# Tuning a nanobody against a Lactococcus YolD-like protein

The starting design is a 123-residue nanobody that sits against the strands and a helical patch of its target, a YolD-like protein from Lactococcus.

Target sequence: MNNTTLKMSQQEIMYEMKYAWSRQKPISIRFLENSQETTSQGKIFGIDYDLLYIKEGNVVRRIALDDILSISI

Starting design: EVQLVESGGGLVQPGGSLRLSCAASGFTFSDFGMGWFRQAPGQEREFVALIDGSDGSTDYSDSARGRFTISRDNAKNTVYLQMNSLKPEDTGVYFCAAIGETDDPEIPFRIYWGQGTQVTVSS

In silico complex, binder last:
């Protein structure tokens, strides 16, 4: 019922992001936005301290690393 | 130390053109993606343009596409933004961005920012 069983550790998230970055692969991210689960899909633009910048087409979205539930490539 | 220094901003009439430059140092320039963002007062930084370090491919926001051109000169460690057909809504501080890998296992890649250059399009 809740998302606890589907949450990746921060270490797993960073590993997957580094893999996707080095291979220039797009990612799919599940994350919390306003306490609701949302999905984003795009290429990693970069990290600024605690924020992930992800490029979804022609828009750059900012996602707090602490709000990320999972990443898939 | 990564340093990005923007220049070329100024006051221009609607319909005019400006060319922004960003001189980079402290990293292997050709390995880094480079981009431009802009920020109007009271707004979040908005993506404008990106040029990839590896293959030189470019991408633009909808508002920039067709009017702005990003380019890079790896021999001069410089990225440019040619802005044509400027409109009052293009007014803002334009920030150079560099994106590349770090040696930090907790932050494997990051965005570095310049201090910005002001562009004002008077109506």
């Amino acid at each position: 019922m809740n998302n606890t069983t589907l949450k990746m550790s921060q270490q797993e998230i960073m590993y997957e992001m580094k893999y996707a970055w080095s291979r220039q692969k797009p990612i799919s991210i599940r994350f919390l936005e306003n306490s609701q689960e949302t999905t984003s899909q795009g290429k990693i633009f970069g990290i600024d301290y605690d924020l992930l910048y992800i490029k979804e087409g022609n828009v750059v979205r900012r996602i707090a690393l602490d709000d990320i539930l999972s990443i898939s490539i | 130390e990564v340093q990005l220094v923007e220049s070329g901003g100024g006051l221009v009439q609607p319909g005019g053109s400006l060319r922004l430059s960003c001189a980079a140092s402290g990293f292997t320039f050709s390995d880094f993606g480079m981009g431009w963002f802009r920020q109007a007062p009271g707004q979040e930084r908005e993506f404008v343009a990106l040029i990839d370090g590896s293959d030189g491919s470019t991408d633009y926001s909808d508002s920039a596409r067709g009017r702005f051109t990003i380019s890079r000169d790896n021999a001069k460690n410089t990225v440019y933004l040619q802005m044509n057909s400027l409109k009052p809504e293009d007014t803002g501080v334009y920030f150079c961005a560099a994106i590349g890998e770090t040696d930090d296992p907790e932050i494997p890649f990051r965005i570095y920012w310049g201090q910005g250059t002001q562009v004002t399009v008077s109506s």

Structures and binding changes alike come from a model's predictions, and none is measured. Numbering runs sequentially along each chain rather than following an antibody scheme.

The binder's framework residues F37, F47 and W113 cover a strand surface formed by target F45, Y53 and V60. CDR2 lies by target F45 and K55, while CDR3 runs along target I47 and reaches the helical residues M17, K18 and W21. Each step makes one substitution in the parent sequence, meaning the best binder so far.

## 1. D to Y at position 52

True or false: this CDR2 substitution would cost the binder some binding.

Result: False; predicted binding is retained. D52 has no steady partner, and tyrosine only grazes target Q24, so the ring seems to add little. The parent keeps D52.

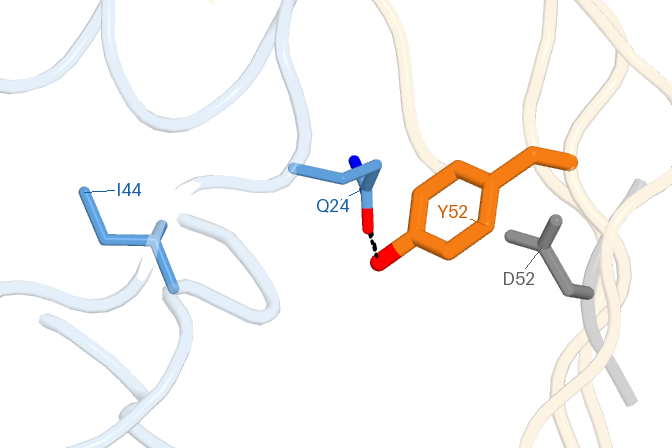
D to Y at position 52, with the old side chain gray, the new one orange, and target Q24 and I44 blue. The close-ups each come from a single predicted structure, whose polar contacts are dashed; the text follows the consensus of the predictions, so the two can differ.

## 2. F to W at position 109

Which way, if any, does binding move with this CDR3 substitution?

Result: Sharply downward, the model predicts. F109 nestles among target M17, K18, W21, I44, G46 and I47, where helix meets strand. With tryptophan, the binder cannot be placed reliably, perhaps because the double ring is too bulky. F109 stays.

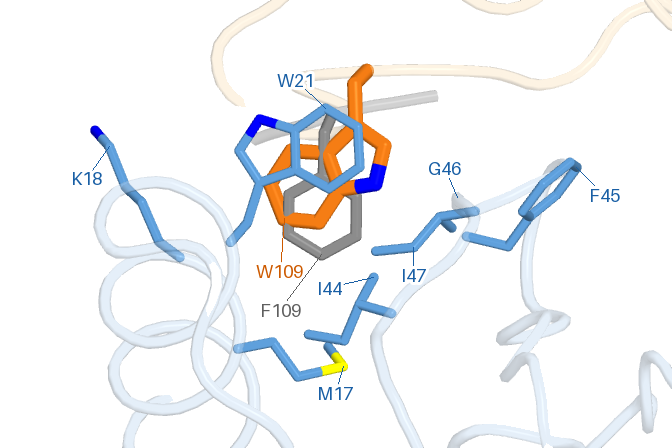
F to W at position 109, with target M17, K18, W21, I44 and I47.

## 3. D to P at position 59

Does this CDR2 variant show enhanced affinity over the parent sequence?

Result: No, predicted affinity is diminished. D59 forms a salt bridge with target K55, whereas the proline variant has no dependable placement. Proline restricts the backbone and may distort this stretch, and it is not kept.

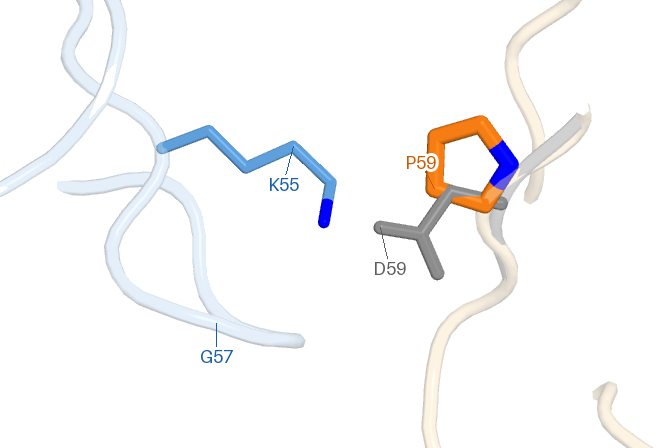
D to P at position 59, overlaid on the parent's pose, with target K55 and G57.

## 4. G to N at position 33

Does asparagine at this CDR1 position help or hurt?

Result: It helps predicted binding. Neither residue touches the target steadily, so contacts do not explain the gain, though replacing a flexible glycine might settle the loop. N33 joins the parent sequence.

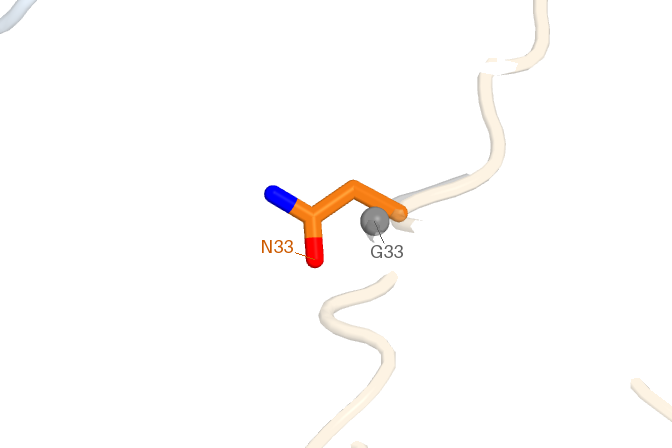
G to N at position 33, with no target residue near enough to draw.

## 5. F to Y at position 109

How does tyrosine here rate as a change to binding?

Result: Very harmful, most likely. Phenylalanine rests against target M17, W21, I44, G46 and I47, and adding just a hydroxyl leaves the model unsure of the complex. This largely nonpolar pocket may offer that group neither room nor a partner. F109 remains.

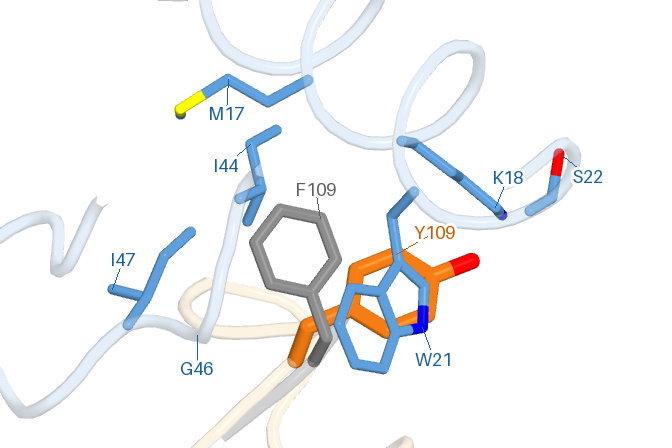
F to Y at position 109, with target M17, W21, I44 and I47.

## 6. P to F at position 108

Does binding rise after this CDR3 substitution?

Result: No, computed binding falls steeply. P108 leans on target K18, while the variant finds no convincing fit. Proline may help shape the loop beside binder F109 in this parent, though the cause is uncertain. P108 stays.

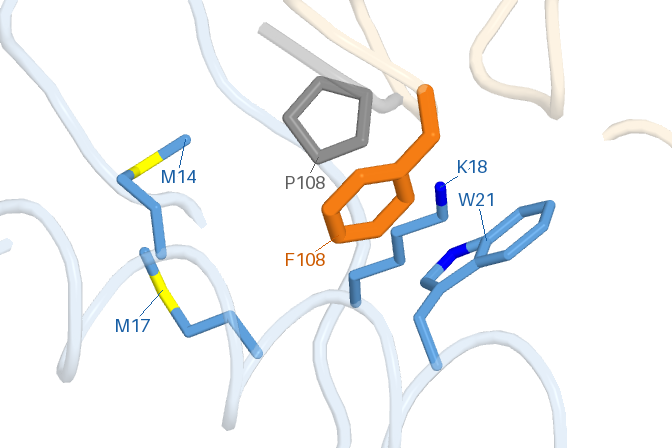
P to F at position 108, with target M14, M17, K18 and W21.

## 7. R to Y at position 110

True or false: tyrosine at this CDR3 position would cost some binding.

Result: True, and the predicted loss is large. R110 only brushes target I47, yet the tyrosine variant cannot be placed with confidence. So slight a contact does not explain the drop. The parent keeps R110.

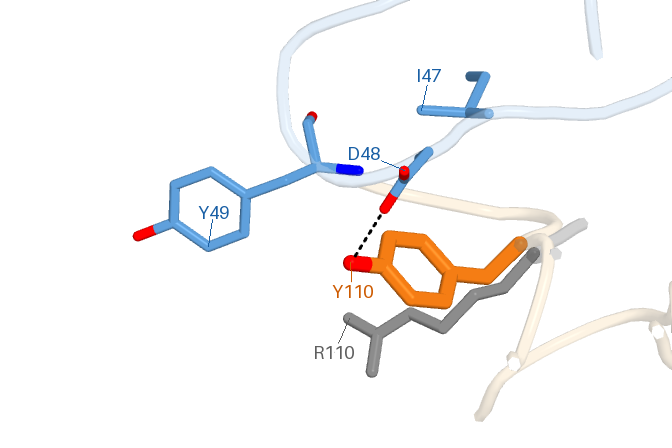
R to Y at position 110, with target I47, D48 and Y49.

## 8. F to Q at position 109

In which direction, if any, does glutamine here shift binding?

Result: Downward; modelled binding deteriorates badly. The ring's packing between the target's helix and strand gives way to an uncertain complex. A flexible, polar amide is probably a poor match for target M17, W21 and I47. F109 is retained.

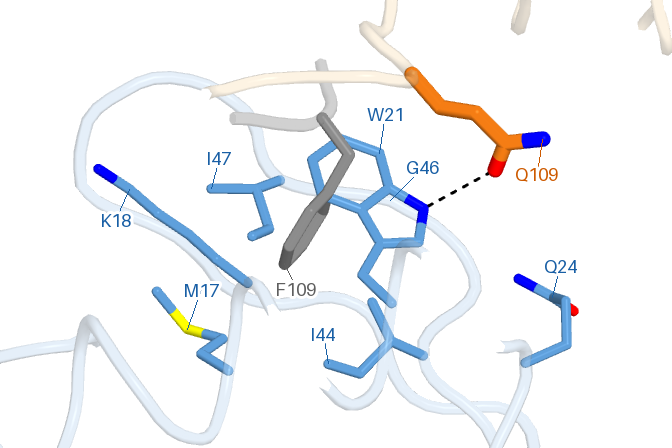
F to Q at position 109, with target M17, W21, I44 and I47.

## 9. I to T at position 111

Does this CDR3 variant have higher affinity than the parent sequence?

Result: No, expected affinity is greatly diminished. I111 lies across target F45, G46, I47, D48 and Y53, with a backbone hydrogen bond to I47. Threonine yields no trustworthy placement, plausibly because it is too small and polar to cover that surface. I111 stays.

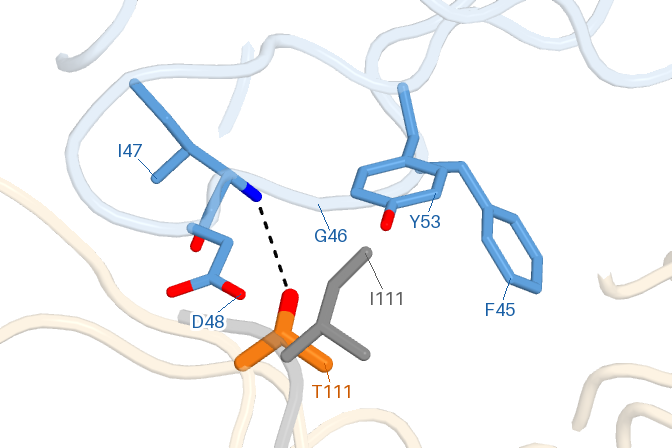
I to T at position 111, with target F45, I47 and Y53.

## 10. D to T at position 59

Does threonine at this CDR2 position help or hurt?

Result: It helps, by the model's estimate. The salt bridge to target K55 gives way to light contact with K55, G57 and N58. Binder F47 shifts from target K55 to N58, and binder F109 picks up target K18. A compact, neutral side chain may let its neighbors settle better. T59 is carried forward with N33.

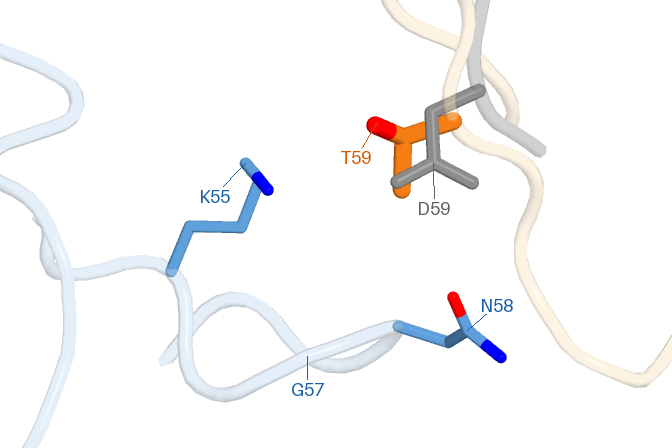
D to T at position 59, with target K55, G57 and N58.

## 11. L to T at position 50

How does this CDR2 substitution rate for binding?

Result: Strongly harmful, according to the prediction. L50 presses against target F45 and K55, which threonine hardly reaches. Binder F47, I107 and F109 also lose contact with target F45, I47 and K18, respectively. Threonine seems to surrender packing and supply nothing in return, so it is dropped.

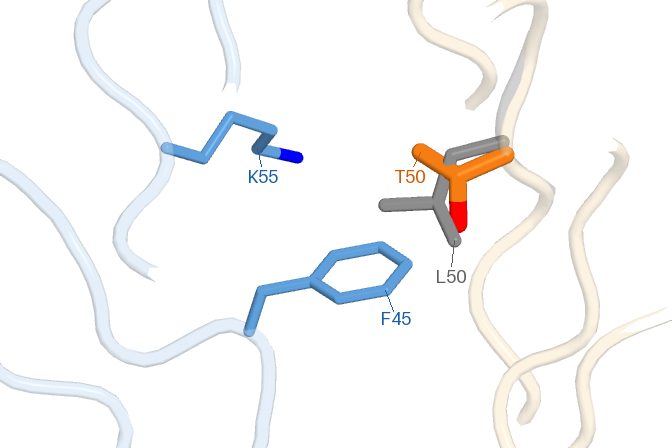
L to T at position 50, with target F45 and K55.

## 12. I to K at position 99

Does binding rise with lysine at this CDR3 position?

Result: No, predicted binding falls a long way. I99 sits against the rings of target W21 and F45, and the lysine variant has no reliable bound arrangement. Burying a charge on that greasy patch is probably costly. I99 stays.

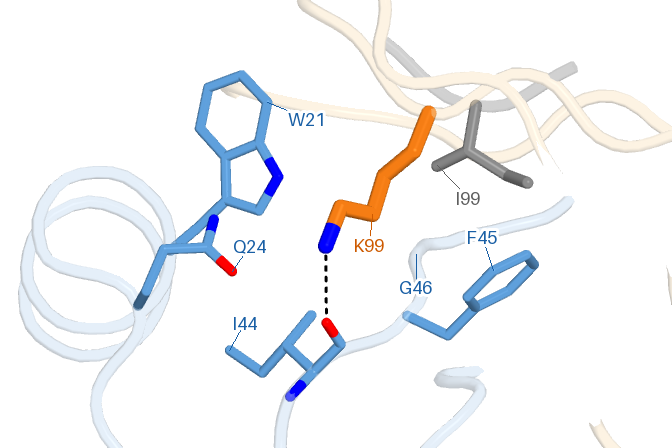
I to K at position 99, with target W21, I44 and F45.

## 13. P to V at position 108

True or false: valine here would weaken binding.

Result: True; much of the predicted binding is lost. Proline touches target M14 and K18 in this parent, while valine keeps only K18. Binder E101 loses its hydrogen bond to target W21, and binder F47 and I107 come away from target N58 and I47. These scattered losses suggest a shift in how the binder sits. P108 remains.

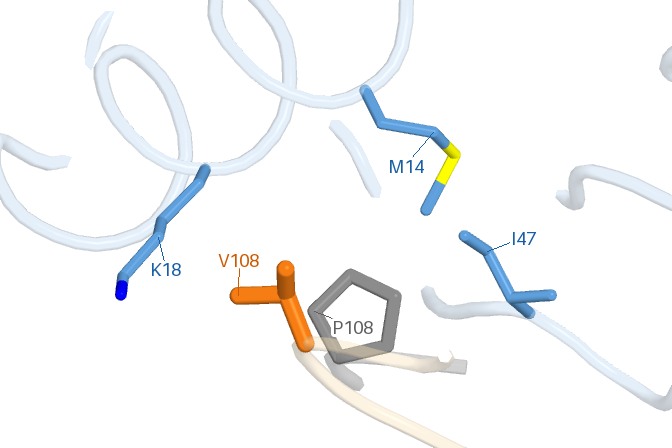
P to V at position 108, with target M14, K18 and I47.

## 14. T to E at position 59

Which way, if any, does glutamate here move binding?

Result: Far downward, in the model. Glutamate replaces threonine's light touch with a salt bridge to target K55. Binder F47 swings back from target N58 to K55, and binder D62 gains packing on N58. Meanwhile binder L50 loses target K55, and binder E101 loses its bond to target W21. The bridge apparently cannot pay for this rearrangement. T59 stays.

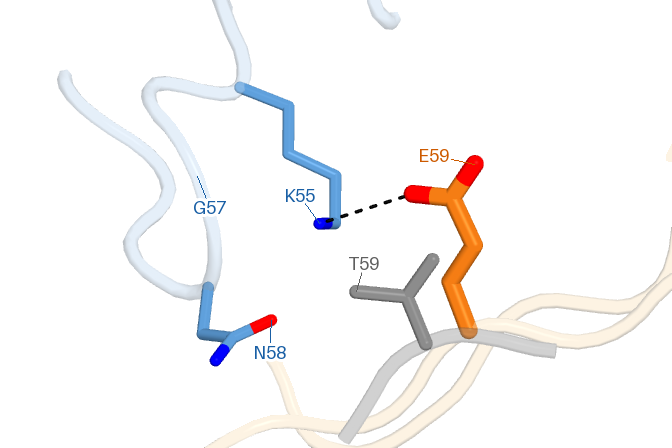
T to E at position 59, with target K55, G57 and N58.

## 15. F to L at position 109

Does the leucine variant show enhanced affinity over the parent sequence?

Result: No, computed affinity is much lower. Leucine keeps target W21, I44 and a backbone hydrogen bond to I47, but no longer packs against M17, K18 or I47. Binder F47 also loses target N58. The pocket appears to need phenylalanine's shape as well as its greasiness, and F109 is kept.

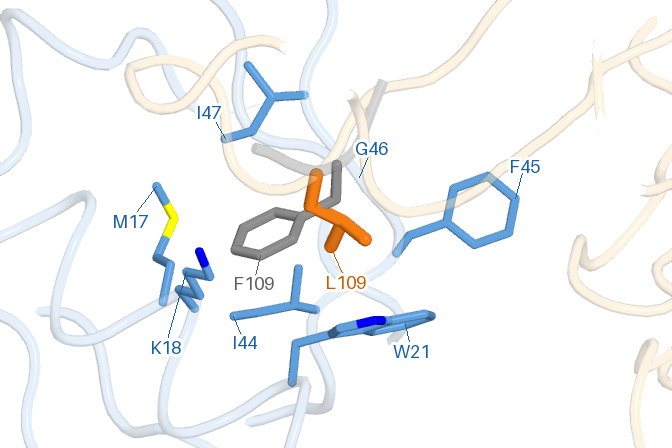
F to L at position 109, with target M17, K18, W21, I44 and I47.

## 16. L to D at position 50

Does aspartate at this CDR2 position help or hurt?

Result: It helps modelled binding. Like leucine, aspartate rests on target F45, but it turns the K55 contact into a salt bridge. Binder Y60 also gains a backbone hydrogen bond to target N58. These gains seem to outweigh the contacts that binder F47, E101 and I107 lose with target F45, W21 and I47. D50 joins the parent sequence.

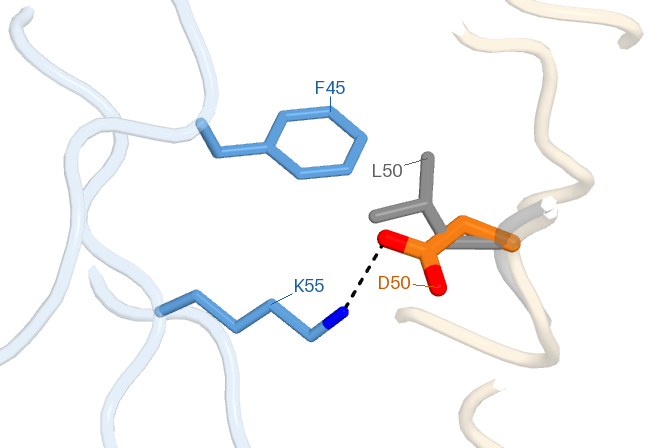
L to D at position 50, with target F45 and K55.

## 17. D to E at position 50

How does the longer acid rate as a change to binding?

Result: Harmful, the model suggests. Glutamate keeps the contact with target F45 and the bridge to K55, and binder I107 and F109 regain target I47 and K18. However, binder Y60 loses its bond to target N58, so the extra length may nudge that segment away. D50 stays.

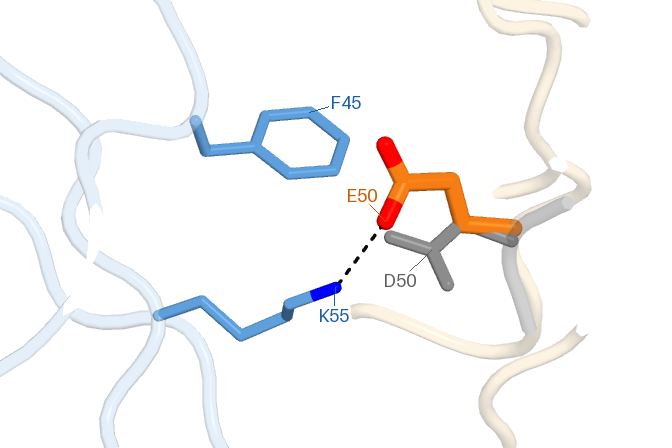
D to E at position 50, with target F45 and K55.

## 18. P to Y at position 108

Does binding rise with tyrosine here?

Result: No, predicted binding stays about flat. Tyrosine leans on target K18 as proline does, and binder F109 gains a backbone hydrogen bond with target I47. Contacts do not clearly explain why tyrosine is tolerated when phenylalanine and valine are not, and each is tested in a different parent. P108 stays.

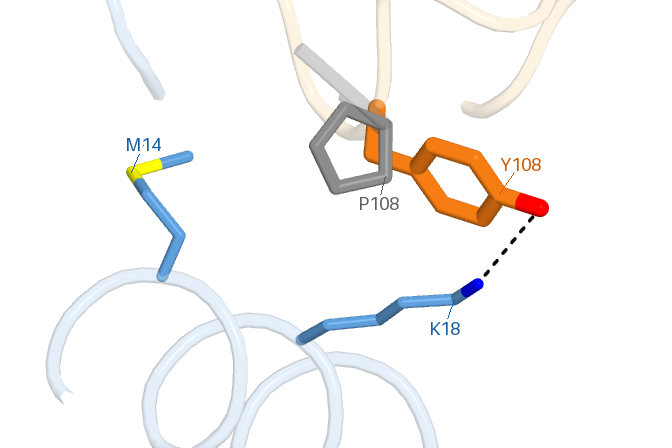
P to Y at position 108, with target M14 and K18.

## 19. I to F at position 111

True or false: phenylalanine here would cost some binding.

Result: True, predicted binding drops. The ring keeps isoleucine's contacts and adds target D48, but binder W113 loses target Y53 and binder F47 loses target N58. The larger side chain may crowd its neighbors. I111 is retained.

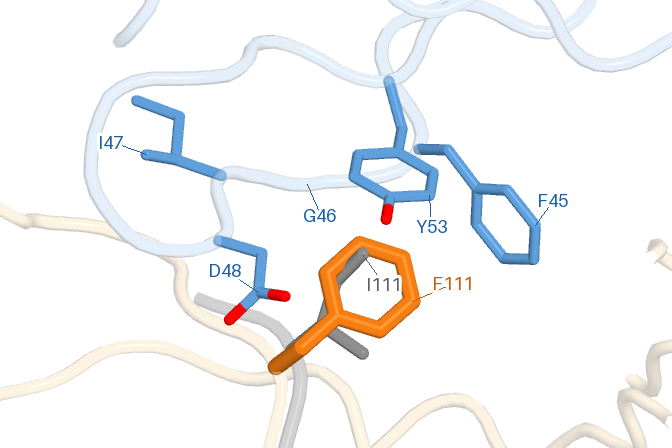
I to F at position 111, with target F45, I47, D48 and Y53.

## The final design and what this target wants

The best design combines G to N at position 33, L to D at position 50 and D to T at position 59. It is predicted to bind far better than the start, with a confidently modelled interface.

Final design: EVQLVESGGGLVQPGGSLRLSCAASGFTFSDFNMGWFRQAPGQEREFVADIDGSDGSTTYSDSARGRFTISRDNAKNTVYLQMNSLKPEDTGVYFCAAIGETDDPEIPFRIYWGQGTQVTVSS

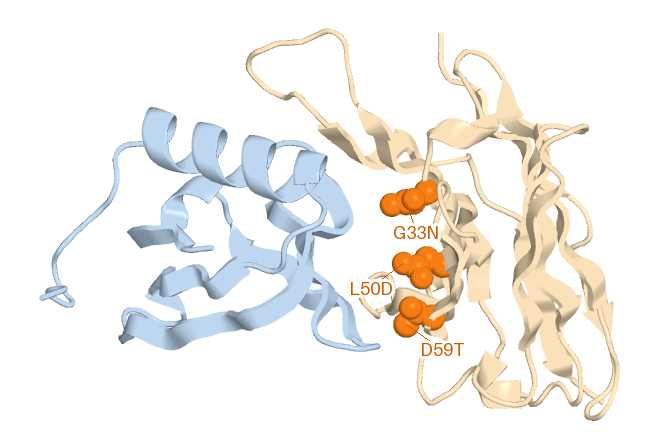
The whole final complex, with the target pale blue, the binder pale orange, and binder N33, D50 and T59 as orange spheres.

The predictions favor a closely fitted nonpolar core in CDR3: phenylalanine at 109 among target M17, W21, I44 and I47, isoleucine at 111 over target F45 and Y53, and isoleucine at 99 against target W21 and F45. The framework adds packing through F37, F47 and W113 and a salt bridge from E44 to target R62, though no step tests these.

Around target K55 and N58, the predictions favor a short acid at binder position 50 and a small, neutral threonine at 59, so where a salt bridge sits appears to matter. They also favor binder N33 and R110, for reasons the contacts leave open, and proline at 108, with tyrosine comparable in the final background.

They disfavor resizing the side chains at 109 or 111, adding polarity or charge to the core, threonine or glutamate at 50, proline or an acid at 59, and phenylalanine or valine at 108.